# Substitutions in a minibinder against 2-isopropylmalate synthase

A tyrosine at the end of a target helix marked one edge of this site, where two helices of a 74-residue minibinder reached it. The target was 2-isopropylmalate synthase from Campylobacter sp., or possibly one domain of it. All structures and binding changes here came from computation, and none was measured.

Target sequence: MYKSSLERLKEISQKISAIFEICGDDIDASLSDEMIIQPAIMMHFISIYELFRGIQEQNDIEALSLFSKEETQTLYRIRNIALYEYEKIDFSMIKIAIESHLPKIRQNILMLN

Starting binder: DEDYDDPEDAAEALLSLSLAAHNKGDMELALYIFGLIQAVMAKNGKERLSEYGVSSISEAVRKARELYEELVSQ

Computed backbone of the complex, before any changes:
Amino acid sequence: MYKSSLERLKEISQKISAIFEICGDDIDASLSDEMIIQPAIMMHFISIYELFRGIQEQNDIEALSLFSKEETQTLYRIRNIALYEYEKIDFSMIKIAIESHLPKIRQNILMLN
Amino acid sequence: DEDYDDPEDAAEALLSLSLAAHNKGDMELALYIFGLIQAVMAKNGKERLSEYGVSSISEAVRKARELYEELVSQ
Repeated sequence: MYKSSLERLKEISQKISAIFEICGDDIDASLSDEMIIQPAIMMHFISIYELFRGIQEQNDIEALSLFSKEETQTLYRIRNIALYEYEKIDFSMIKIAIESHLPKIRQNILMLN
Repeated sequence: DEDYDDPEDAAEALLSLSLAAHNKGDMELALYIFGLIQAVMAKNGKERLSEYGVSSISEAVRKARELYEELVSQ
């Protein structure tokens, strides 16, 4: 695994933690705040995907193995919908990513030695 | 100066600036620029853009770049 990929993985973990801190105990309430909280969550998701793209560009197979195909497809869709189809965002997909995908990704990163 | 005919090209430029501001720790600027992306992509884009004090997608990118350059010059 490249050192630059380890640095990107650390940043991804930090941004996942930021999403968890922003949402606290009520993901639905957080995603309903269209003025500040929802955009902040979406920016963190976009940043997570762009960090993942940096790992892809290096073709770091070991680092890429920490992400499932479903997780990467979801992050890609979130990034594209946020940029190009913001009015059509499916917040059920965002909630599933927060509840299921992000915790697994963070756990896999934290288990690295 | 840059001219943008395609809102998606402007949105990509704005995203790069928004992420750069975010990486510098200026979340307020990052969210402001993210709001410009939404205005650029909106059906009522001229109305949305005017709320940001700009009249075109090209001007939106130019304003965001100026604000980012101001951030990094400090």

That tyrosine was the target's Y84. The binder's first helix ran from it past the target's L83 and I46 toward K15, while the second lay against a mostly nonpolar patch including P39, M42, M43 and Y86. Each variant was built on the current lead, initially the starting binder, and compared with it.

## L19Y and K43D

The binder's L19, in helix 1, rested against the target's S47 and E50, and its loop residue K43 only grazed the target's E87. With both substituted, predicted affinity decreased sharply. No reliable pose emerged. Tyrosine may have been too bulky, or aspartate repelled by E87, but the effects could not be separated.

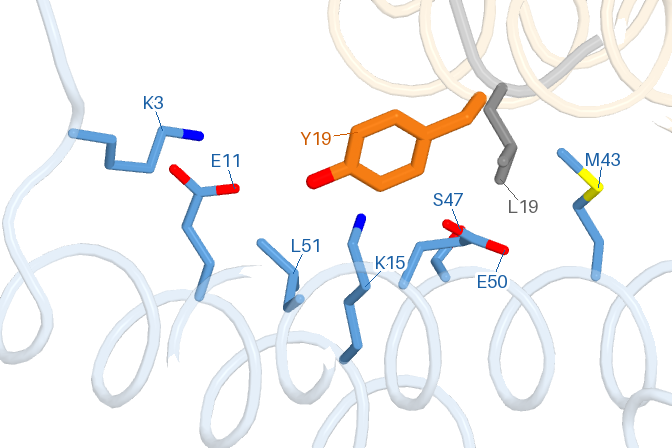
L19Y near the target's M43, S47 and E50, with the old side chain gray, the new one orange and target residues blue. Throughout, dashed lines are the polar contacts of just the one model drawn; the description keeps to bonds found in a majority of the models.

## E12Y and M27L

The binder's E12, in helix 1, formed a salt bridge with the target's R79 and both hydrogen-bonded to and packed against Y84. M27, in helix 2, touched the target's A40. The pair was predicted to impair binding severely, and the complex could not be modelled with confidence. Losing the charge opposite R79 was a plausible cause, though M27L may have contributed.

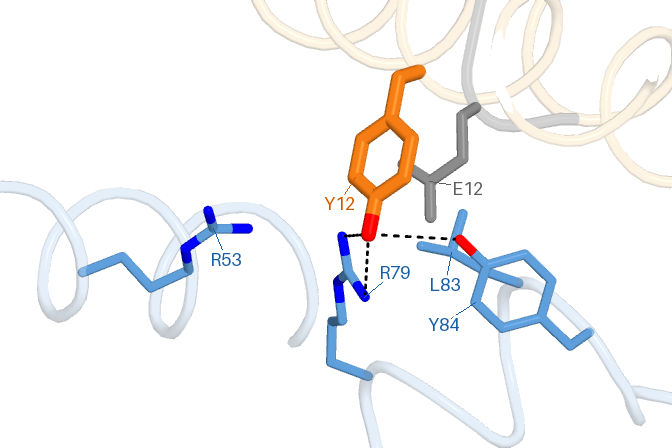
E12Y beside the target's R79, L83 and Y84.

## L19T

This variant changed only L19, the binder's contact with the target's S47 and E50. Predicted affinity fell steeply, leaving no dependable pose. Threonine is shorter, more polar and less suited to a helix, so it probably filled leucine's space poorly.

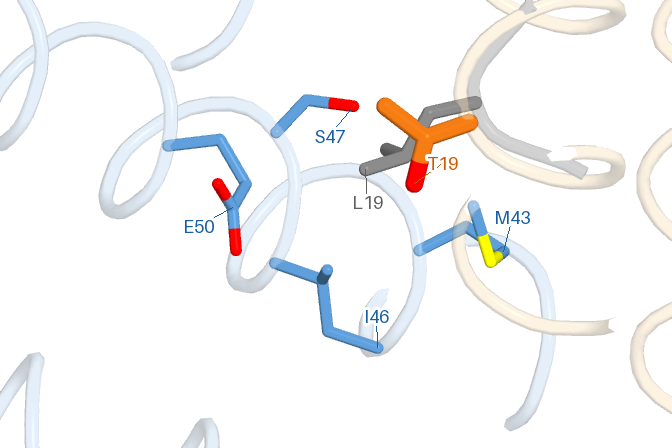
L19T with the target's M43, I46, S47 and E50.

## E12R and L31H

The binder's E12 paired with the target's R79 and touched Y84, while L31, in helix 2, lay on the target's P39. The result was a large decrease in predicted affinity, with placement uncertain. Arginine would face a like charge, and histidine would bring polar atoms to a nonpolar contact; either could have been responsible.

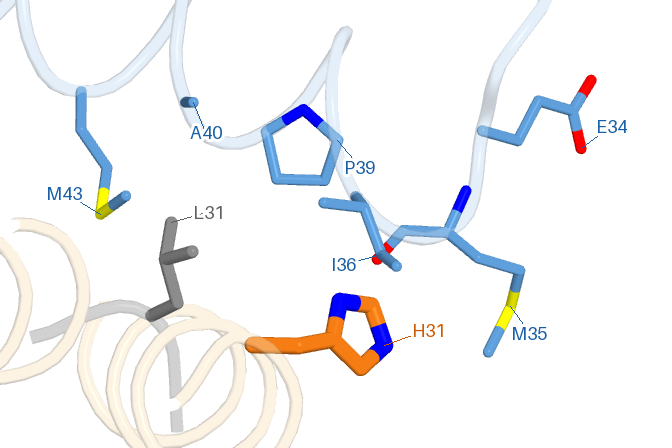
L31H near the target's I36, P39 and A40.

## M41T

The binder's M41, in helix 2, packed against the target's Y84. Threonine was predicted to impair binding and gave no trustworthy pose. Methionine's long, flexible chain can settle along an aromatic ring, which a short, branched residue may struggle to do.

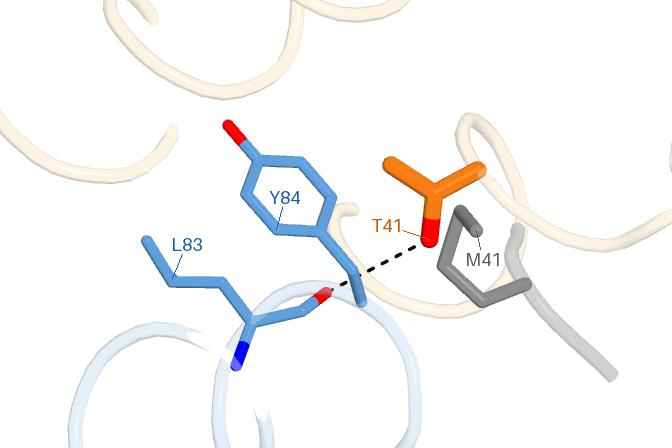
M41T beside the target's L83 and Y84.

## I37M and M41L

One turn apart on binder helix 2, I37 touched the target's L83 and M41 its Y84. Predicted affinity dropped heavily, and no convincing arrangement was found. Both replacements were hydrophobic, suggesting that shape mattered at one or both positions.

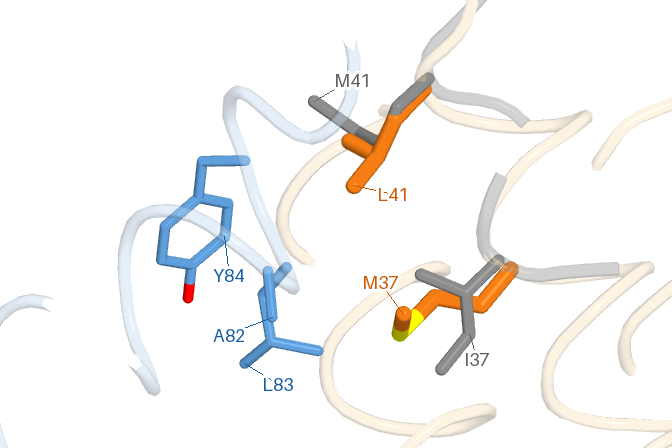
I37M and M41L, laid onto the earlier design's pose, near the target's A82, L83 and Y84.

## E8R

The binder's E8, early in helix 1, leaned on the target's Y84. Reversing its charge left predicted affinity essentially unchanged, and the substitution was not adopted. R8 also packed on Y84, while the binder's H22 gained packing against the target's K15 and H44. The ring apparently accepted a neighbor of either charge.

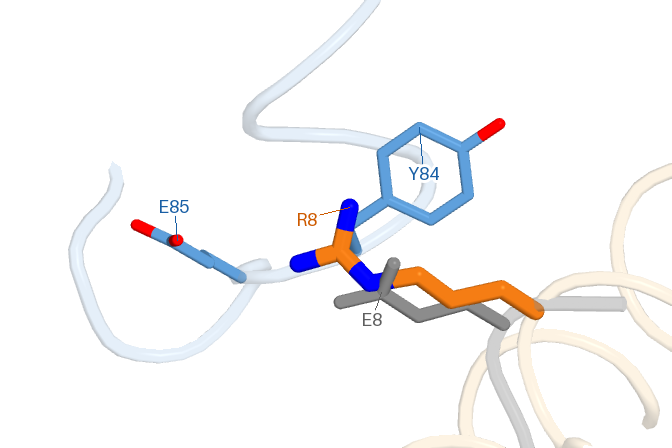
E8R next to the target's Y84 and E85.

## F34W

The binder's F34, in helix 2, nestled among the target's P39, M42, M43, I46 and Y86. With tryptophan, predicted affinity decreased and the pose became uncertain. The larger ring may not have fitted a space that phenylalanine already filled.

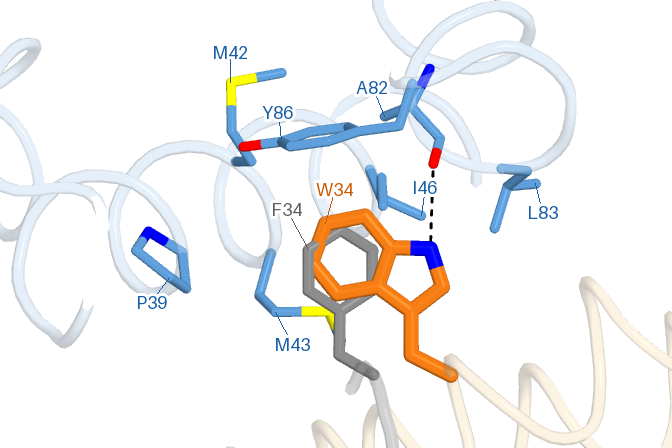
F34W among the target's P39, M42, M43, I46 and Y86.

## L15V

The binder's L15, in helix 1, spanned the target's I46 and L83. Valine was predicted to impair binding greatly. No firm pose was available, but a shorter side chain would probably have trouble reaching both partners.

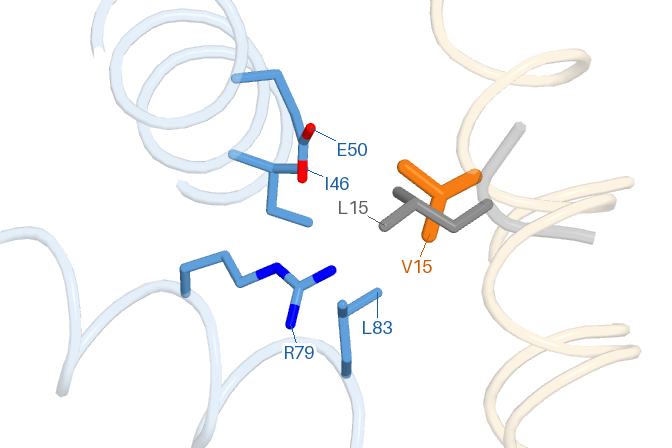
L15V with the target's I46, E50, R79 and L83.

## L15F

Here an aromatic ring replaced the binder leucine between the target's I46 and L83. Predicted affinity decreased, though less than with valine, and the pose was again unreliable. Phenylalanine preserved nonpolar bulk but perhaps had the wrong shape.

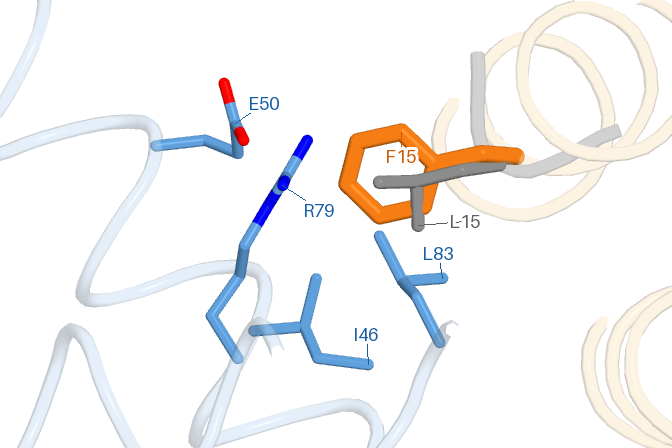
L15F near the target's I46 and L83.

## H22F and S50A

The binder's H22, late in helix 1, hydrogen-bonded to the target's K15, whereas S50, in helix 3, had no lasting target contact. Predicted affinity increased greatly, and this variant became the current lead.

F22 packed against the target's K15, M43, H44 and S47. The binder's L19 also gained contact with I46 and its F34 with A82, while its M27 left A40. Broad ring packing, plausibly including lysine's hydrocarbon stem, may have outweighed the lost hydrogen bond. A50 stayed off the target but could have steadied its helix, so neither substitution could be credited alone.

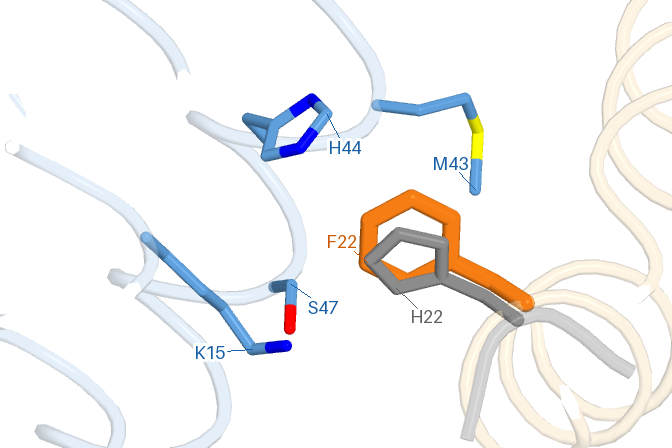
H22F among the target's K15, M43, H44 and S47.

## L17Y

The binder's L17 sat in helix 1 without a persistent target contact. Tyrosine was predicted to improve binding and joined H22F and S50A in the current lead. Y17 made no persistent contact either, so the interface did not explain the gain; an effect on the binder's own fold was possible.

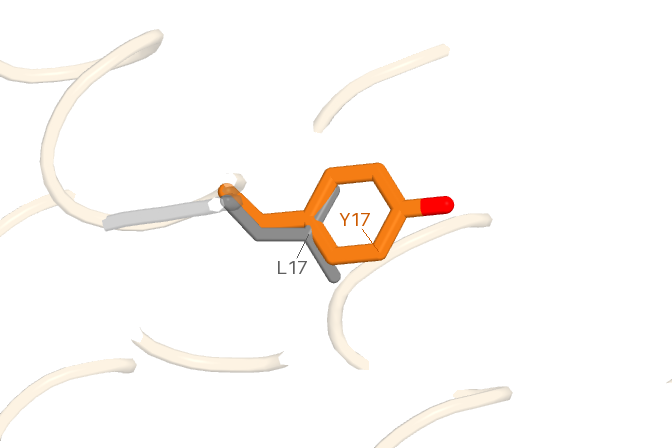
L17Y, with no target residue close enough to be drawn.

## L15V with F22, Y17 and A50 present

Valine again replaced the binder's L15, which still bridged the target's I46 and L83. Predicted affinity once more fell sharply, without a credible pose. The gains elsewhere apparently could not compensate for shortening this side chain.

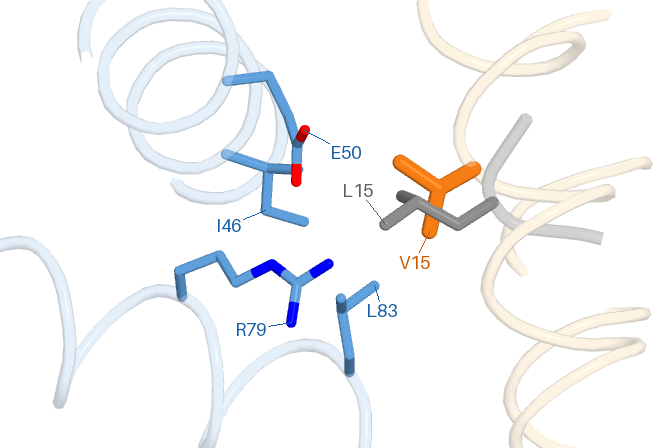
L15V beside the target's I46 and L83.

## L15Q

Glutamine put a polar amide where the binder's L15 met the target's I46 and L83. It was predicted to impair binding severely.

Q15 kept both contacts, packed on the target's E50 and hydrogen-bonded to E50 and R79. Elsewhere the binder gained contacts with the target's A40 and K15, but its L19 lost E50, F22 lost S47 and F34 lost M42. The new hydrogen bonds probably did not repay the cost of burying an amide and disturbing nearby packing.

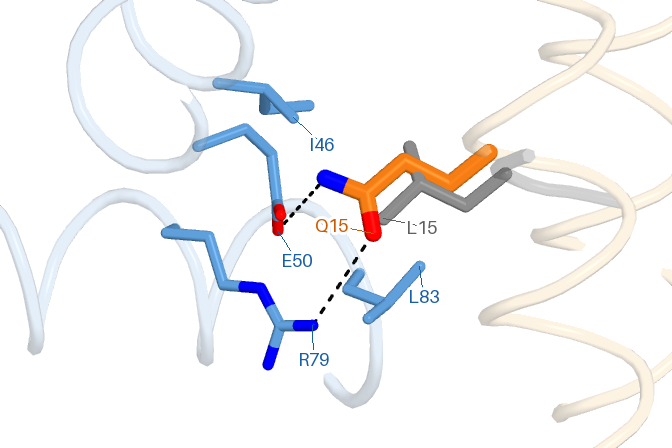
L15Q with the target's I46, E50, R79 and L83.

## I37L and R48Q

The binder's I37 packed on the target's L83, and in the current lead R48, in helix 3, formed a salt bridge with the target's E87. Predicted affinity decreased greatly. L37 still touched L83, but Q48 had no stable partner on the target. The missing charge pair was a likely contributor, although an altered fit at position 37 could not be excluded.

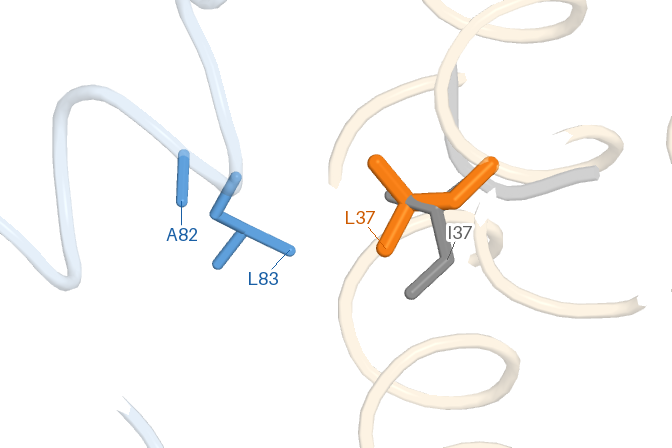
I37L beside the target's A82 and L83.

## M41V

Valine replaced the binder's M41 against the target's Y84. A large loss of predicted affinity followed. V41 still reached Y84, but the binder's A11 lost contact with the target's L83. As with threonine, a short, branched side chain may have supported this end of the interface poorly.

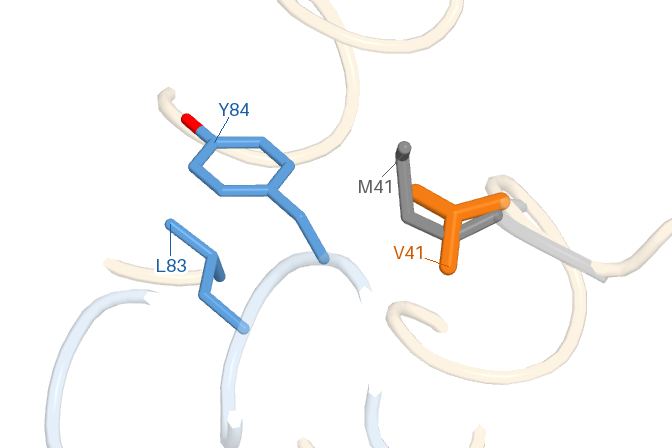
M41V near the target's L83 and Y84.

## L15I

This substitution kept the size of the binder's L15, between the target's I46 and L83, but moved its branch toward the backbone. Predicted affinity dropped steeply.

I15 retained L83 and lost I46. The binder's E8, A11 and F22 also lost the target's Y84, L83 and S47, respectively. New contacts with the target's R53, K15 and A40 did not compensate. Together with the other variants here, this suggested a need for leucine's particular shape.

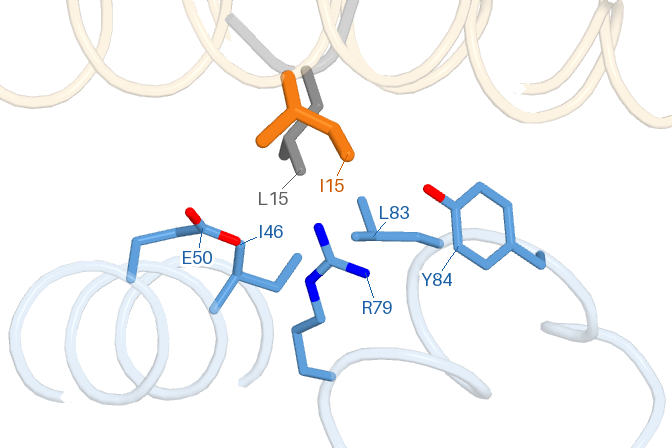
L15I with the target's I46, L83 and Y84.

## E8R with F22, Y17 and A50 present

Arginine was tried again at the binder's E8, which still lay against the target's Y84. This time it was predicted to improve binding and was kept. R8 packed on Y84 as before. Arginine can interact favorably with aromatic rings, but the contacts did not explain why it helped only in this background.

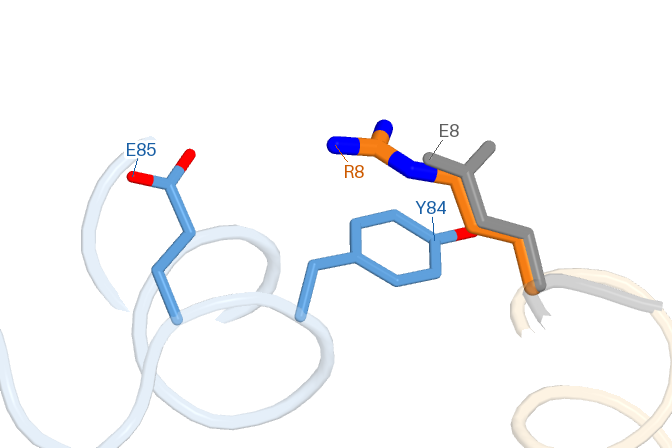
E8R beside the target's Y84 and E85.

## The resulting design

The best design carried E8R, L17Y, H22F and S50A. Its predicted affinity was far higher than the starting binder's, and its interface was modelled with confidence.

Final binder: DEDYDDPRDAAEALLSYSLAAFNKGDMELALYIFGLIQAVMAKNGKERLAEYGVSSISEAVRKARELYEELVSQ

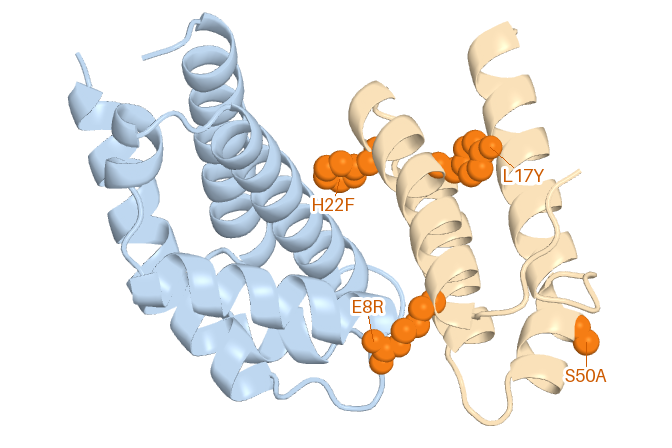
The whole final complex, with the target pale blue, the binder pale orange and side chains that differ from the start as orange spheres.

## What this target wants from a binder

The predictions favored a closely fitted nonpolar center: binder L15 across the target's I46 and L83, L19 against M43, S47 and E50, and F34 in the patch bounded by P39 and Y86. Toward the target's K15 and H44, they favored binder F22, tested only together with A50. At the target's Y84, they favored long side chains, with M41 and, in the improved background, R8. Y17 helped without a steady target contact.

The binder's E12 opposite R79, L31 on P39, I37 on L83 and R48 near E87 appeared worth keeping, although each was changed only in a pair. Its A11 on L83 and Q38 on Y86 were never varied.

The predictions argued against short, branched residues at binder positions 15, 19 and 41, and against larger rings at 15 and 34. At position 15, neither extra hydrogen bonds nor an equally sized isomer made up for the fit of leucine.